Scientist: This site on TraK, a conjugal transfer protein from Aeromonas, mixes greasy helical surface with acidic and basic side chains. How does a nanobody cover the one while satisfying the other?

The target is MTTKFEQEITAYMSRELESGSLKRADYPAAFLLARTDVMDAMEAGYDLKTIWEFLRETGRIPFRYETFLKYVRKYITERTEGGSTVCSLASK

The starting nanobody is EVQLAESGGGLVEPGGSLRLSCAASGRTFDIYLMGWGRQAPGKQRELVATILSSGRTGYVDSVKGRFTISRDNAKNTVYLQMNSLKPEDTAVYYCNALSDDDDGVSLSSWGQGTQVTVSS

Predicted starting complex, target first:
Amino acid sequence: MTTKFEQEITAYMSRELESGSLKRADYPAAFLLARTDVMDAMEAGYDLKTIWEFLRETGRIPFRYETFLKYVRKYITERTEGGSTVCSLASK
Amino acid sequence: EVQLAESGGGLVEPGGSLRLSCAASGRTFDIYLMGWGRQAPGKQRELVATILSSGRTGYVDSVKGRFTISRDNAKNTVYLQMNSLKPEDTAVYYCNALSDDDDGVSLSSWGQGTQVTVSS
Repeated sequence: MTTKFEQEITAYMSRELESGSLKRADYPAAFLLARTDVMDAMEAGYDLKTIWEFLRETGRIPFRYETFLKYVRKYITERTEGGSTVCSLASK
Repeated sequence: EVQLAESGGGLVEPGGSLRLSCAASGRTFDIYLMGWGRQAPGKQRELVATILSSGRTGYVDSVKGRFTISRDNAKNTVYLQMNSLKPEDTAVYYCNALSDDDDGVSLSSWGQGTQVTVSS
């Protein structure tokens, strides 16, 4: 996330989370804005629970760990499973 | 990757109006957020307005009450109605979409943009 535009979108989503305005239909957008950071943290060896706790504490996502795992599976491991074993980190 | 086509820019007098359009193409992707950014000469691209898939909208303070973002989900198209235009609104306007396409998830690549010039 390196552009002013991307930083501003992320800040907008964080404000929506903080105010309680973000609807469940918009949870995927919150995850997807953090997706690259999640992937980078996984590659660096952080476990998924630590990543989830960090994103919750920094106001990037509103959802429980089980929901976070579903999004990791849907948007990361299922998209990168062209022969990779990284998906073994996602809990079912 | 999602492909975006901006249109509707032009030259307009202060106080005038323009309606920008941005059509997203692609059949198999979901679009979770669409938005407009703008870039004035010598400045970084900045956010103008966003619309979530829920229909919820957000605006930067400098355009609140003057600009309205809307979305036609059936056409994967976002619009920016710009009223009461001021010279400081002069910029190239770009749209962007947060989508999950075949190459992964990202805000889309920036296209050519559409020039909006507000001068008398």

Colleague: Structures and effects here all come from comparing predictions, with nothing measured. Numbering is sequential along each chain, without an antibody scheme, and every mutation is in the binder.

Scientist: What does Y32R with L98Q do?

Colleague: The pair ranks worse than the start. Y32 in CDR1 lies against target P28, A29 and L32 and hydrogen-bonds to Y75, while L98 in CDR3 touches target A29, L32 and L33. The variant has no reliable pose. Polar replacements may suit this nonpolar patch poorly, but their effects cannot be separated.

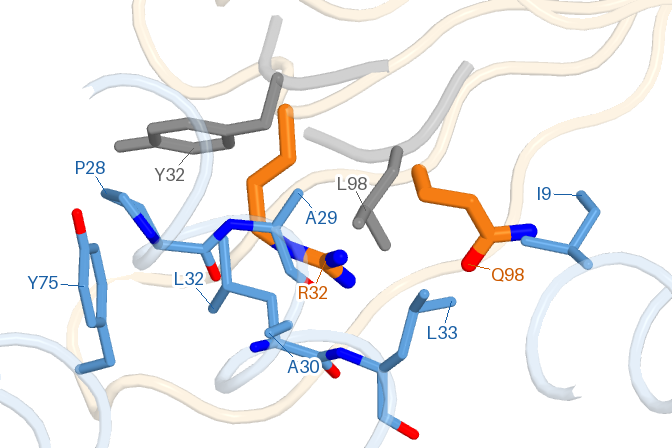
Y32R and L98Q laid onto the earlier pose near target P28, A29, L32, L33 and Y75, with old side chains gray, new ones orange and target residues blue. Each close-up shows one of several predicted models, with close polar atoms joined by dashes; the description keeps to bonds found in a majority of the models.

Scientist: And S53A, in CDR2?

Colleague: It outperforms the start in silico and becomes the working design. The serine's hydrogen bonds to target D26 and the backbone of A25 go, while its backbone bond to D26 stays. Perhaps the hydroxyl does not repay the cost of shedding water.

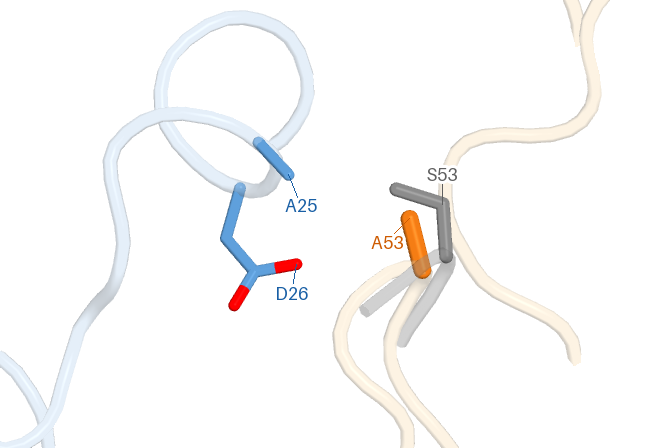
S53A beside target A25 and D26.

Scientist: What about Y32W with L98W?

Colleague: The predicted effect is strongly negative. The tyrosine and leucine contacts around target A29 and L32 give way to an uncertain pose. Two tryptophans may be too bulky for that shared patch.

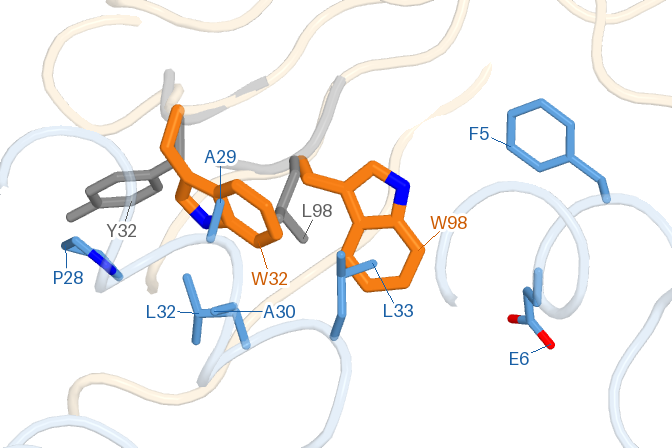
Y32W and L98W laid onto the earlier pose near target P28, A29, L32 and L33.

Scientist: How does V105G fare in CDR3?

Colleague: It ranks far better and is carried forward. Valine rests on target L32, whereas glycine only grazes T36, but the binder's neighboring G104 gains a backbone hydrogen bond to T36. Added flexibility may let the loop settle against the helix.

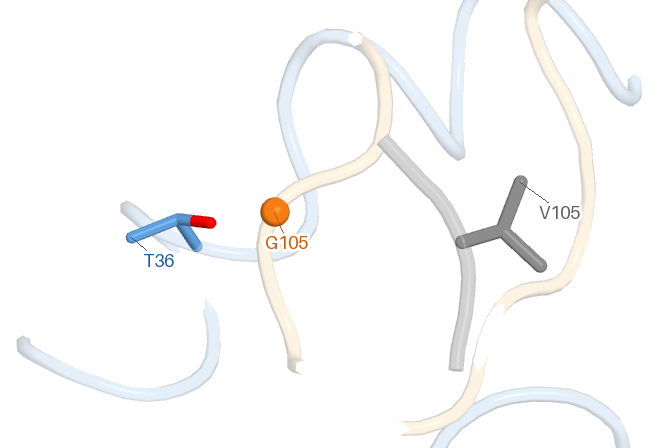
V105G near target T36, with the old binder laid onto the new pose.

Scientist: Suppose we combine F29L and L52F.

Colleague: That design underperforms badly in silico. F29 in CDR1 has no lasting target contact, while L52 in CDR2 nestles against target Y12, M13 and D26. No dependable pose emerges. A ring at 52 may crowd the site, though position 29 could also matter.

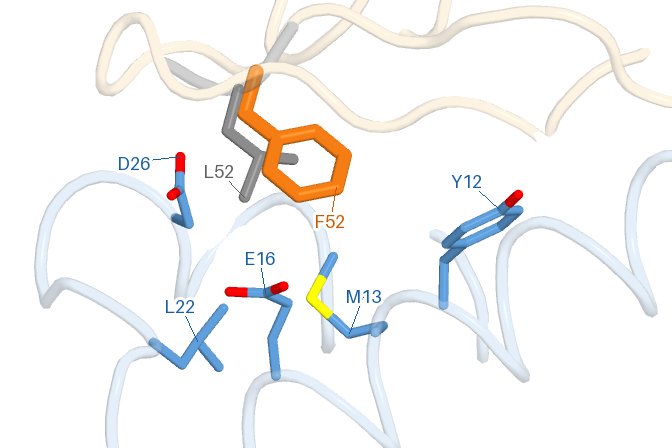
L52F among target Y12, M13 and D26.

Scientist: What happens with R56I?

Colleague: It ranks worse. This CDR2 arginine forms a salt bridge with target E16 and touches S21. Isoleucine touches both but cannot pair with the charge, a likely cost. Binder G104 also loses its bond to target T36.

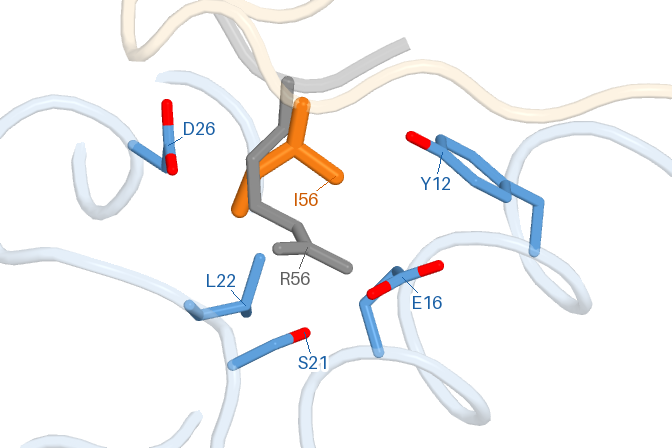
R56I near target E16 and S21.

Scientist: And F29A together with L98H?

Colleague: The predicted effect is very negative. Position 29 still has no stable contact. Histidine only brushes target F5 and L33, where leucine covers A29, L32 and L33, and binder Y32 loses target P28 and Y75. Poorer nonpolar packing is plausible, although F29A is not tested separately.

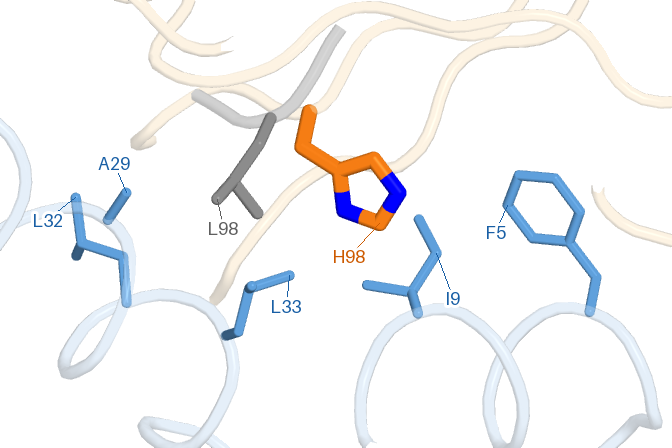
L98H near target F5, A29, L32 and L33.

Scientist: What of Y32A with L33Q, both in CDR1?

Colleague: Together they outperform the working design in silico and replace it. Alanine keeps target P28 and A29 but gives up L32 and Y75, and glutamine touches target I9 as leucine does. Framework R45 gains a backbone-to-backbone hydrogen bond with target F5. The binder may seat differently, but neither mutation can take the credit alone.

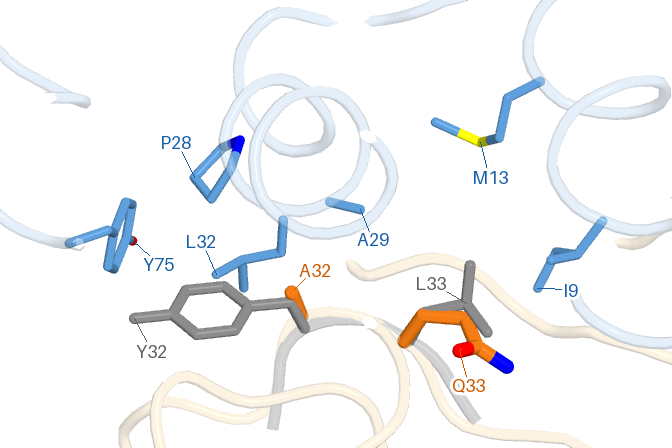
Y32A and L33Q near target I9, P28, A29, L32 and Y75.

Scientist: How about L52T with L107G?

Colleague: That ranks much worse, and its pose is unresolved. Beforehand, L52 meets target Y12, M13 and D26, and L107 in CDR3 meets target E6. Shrinking both leucines probably removes too much packing surface.

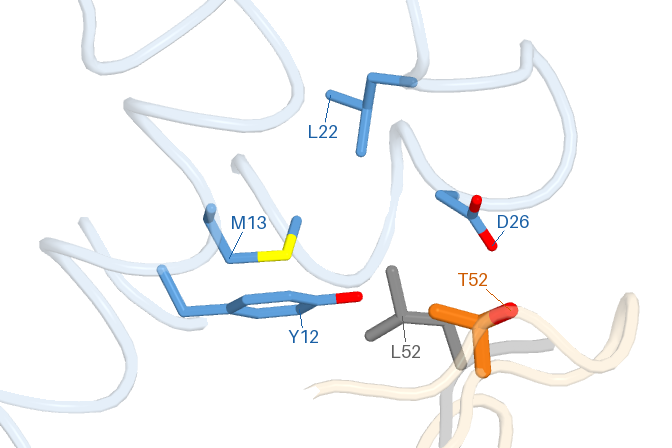
L52T laid onto the earlier pose near target Y12, M13 and D26.

Scientist: And T50V combined with R56I?

Colleague: The design underperforms heavily in silico. T50 in CDR2 lies against target Y12 and R56 pairs with target E16, but the variant cannot be placed reliably. R56I is already unfavorable alone in an earlier design, so valine's share is unclear.

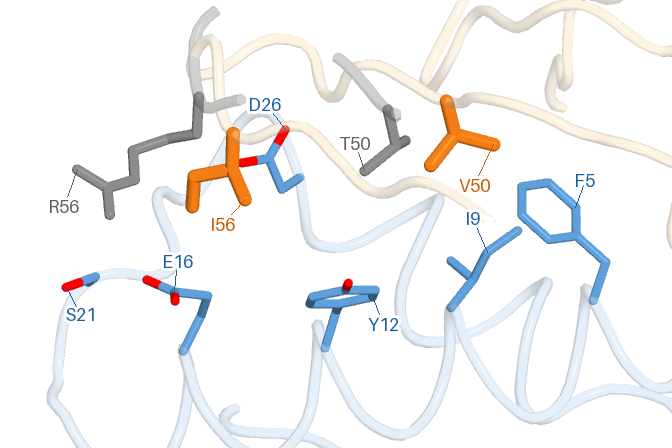
T50V and R56I near target Y12, E16 and S21.

Scientist: What do F29S and D102V do?

Colleague: Their predicted effect is positive, and both join the working design. Position 29 still makes no consistent contact, and 102 in CDR3 only skims target R35 and R79 either way. Binder Q33 shifts from target I9 to M13 and A29, and binder A53 gains target A25. The mutated residues' own contacts do not explain the gain.

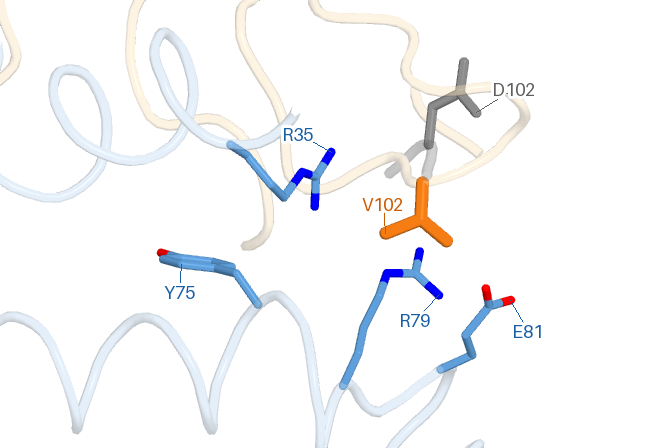
D102V near target R35 and R79.

Scientist: What about D100I, nearby in CDR3?

Colleague: It ranks far worse. Aspartate forms salt bridges with target R35 and R79, plus a backbone hydrogen bond to R79. Isoleucine offers only packing against target L32 and Y75, and binder G105 loses a backbone bond to target T36. This basic patch appears to need an opposing charge.

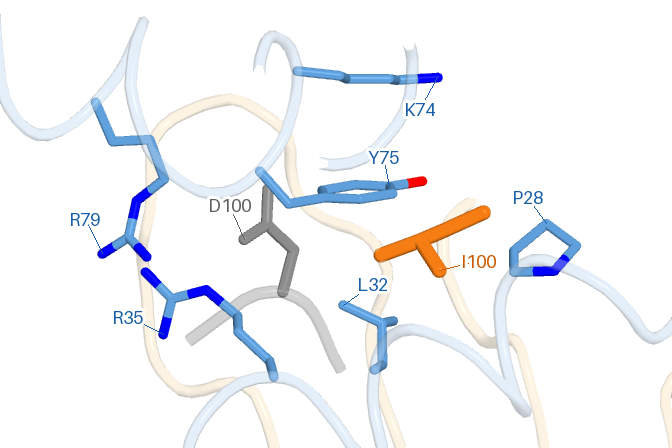
D100I among target L32, R35, Y75 and R79.

Scientist: And S108L, at the end of that loop?

Colleague: It underperforms in silico. Leucine packs against target F5, which serine hardly reaches, but binder Q33 loses target M13, and binder L107 trades target L33 for L32 and R35. The added contact may come at the expense of fit elsewhere.

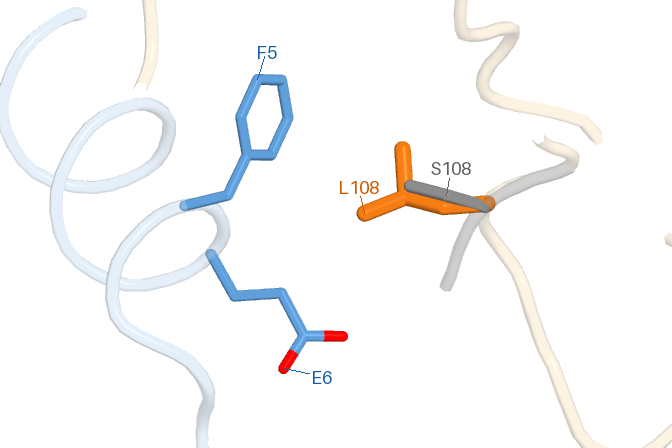
S108L beside target F5 and E6.

Scientist: How does R56S compare?

Colleague: The predicted effect is negative. The salt bridge to target E16 disappears, and serine makes only glancing contact with Y12, E16 and S21. As with isoleucine, the missing positive charge is a likely cause.

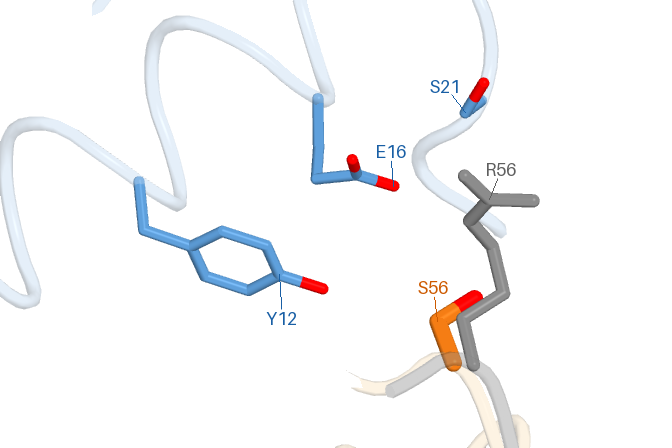
R56S near target Y12, E16 and S21.

Scientist: What about T50S?

Colleague: It ranks much worse. Threonine sits against target I9 and Y12, which serine scarcely reaches, and binder Q33 and A53 lose packing too. One methyl group seems important to the fit here.

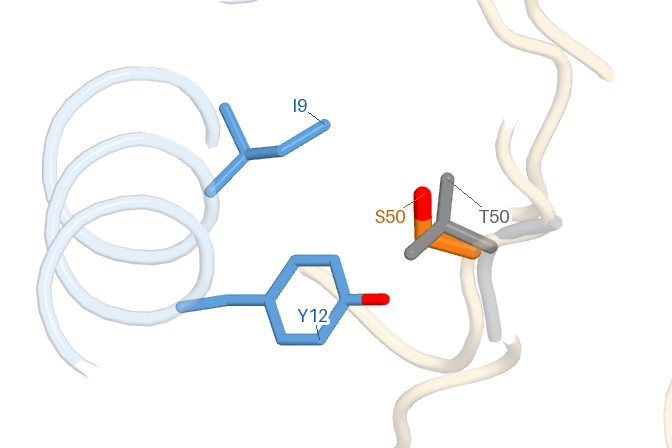
T50S beside target I9 and Y12.

Scientist: And G105S?

Colleague: It ranks about the same, so glycine stays. The backbone bond to target T36 fades to a light touch, and binder D100 loses its backbone bond to target R79. Neither bond appears essential.

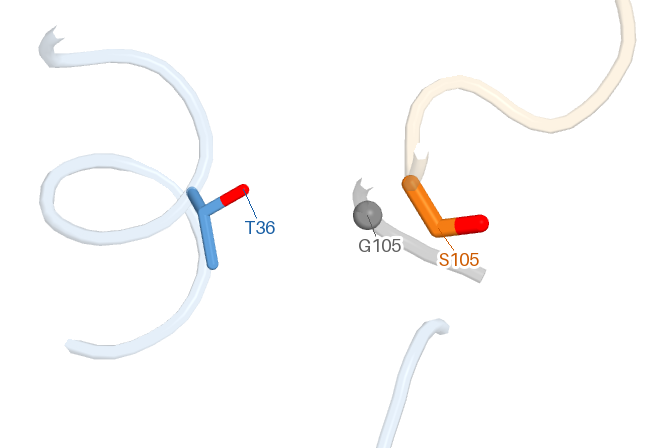
G105S beside target T36.

Scientist: What does A53K with T57V do in CDR2?

Colleague: The pair underperforms in silico. The backbone bonds from 53 to target D26 and from 57 to target Y12 survive, but lysine lacks alanine's packing on target A25, and several CDR1 contacts go. Lysine may be too long here, though valine could contribute.

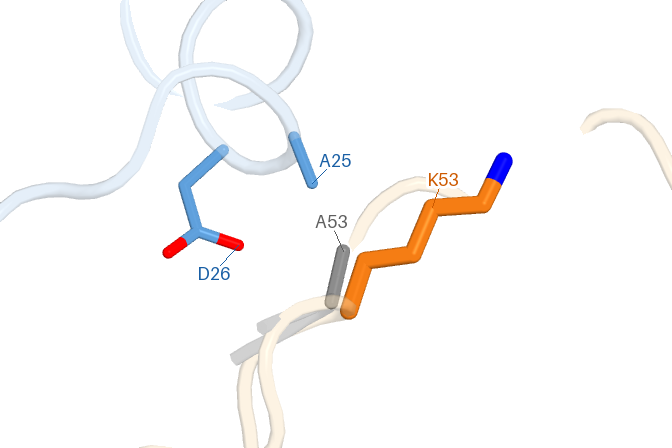
A53K near target A25 and D26.

Scientist: Which design comes out best overall?

Colleague: The one carrying F29S, Y32A, L33Q, S53A, D102V and V105G. It ranks far better than the start, with a confidently predicted interface.

Its sequence is EVQLAESGGGLVEPGGSLRLSCAASGRTSDIAQMGWGRQAPGKQRELVATILASGRTGYVDSVKGRFTISRDNAKNTVYLQMNSLKPEDTAVYYCNALSDDVDGGSLSSWGQGTQVTVSS

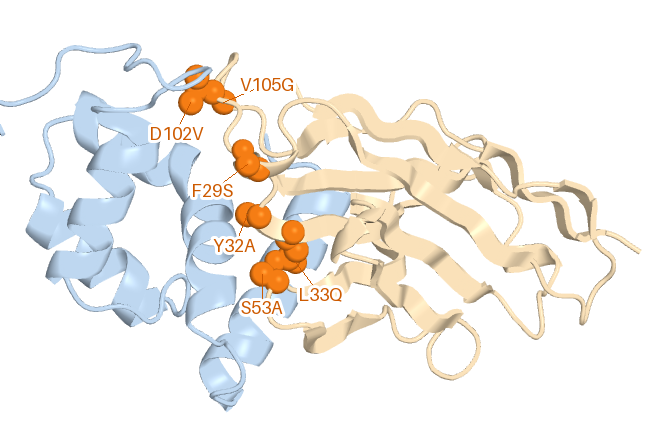
The final complex, with the target pale blue, the binder pale orange and side chains that differ from the start as orange spheres.

Scientist: So what does this target want from a binder?

Colleague: The predictions favor charge pairs flanking closely fitted packing. Binder D100 supplies an acid for target R35 and R79, and binder R56 a base for target E16. Between them, threonine at 50 fits target I9 and Y12. Leucines at 52 and 98 also look worth keeping, although they change only in pairs. Framework L47 and W110 cover target F5, and binder S54 hydrogen-bonds to target D26, all untested by mutation.

Small residues are favored at binder positions 53 and 105, as is alanine at 32 alongside glutamine at 33. The predictions argue against neutralizing either charge pair, trimming T50, or adding bulk at 108 or at 32 and 98 together.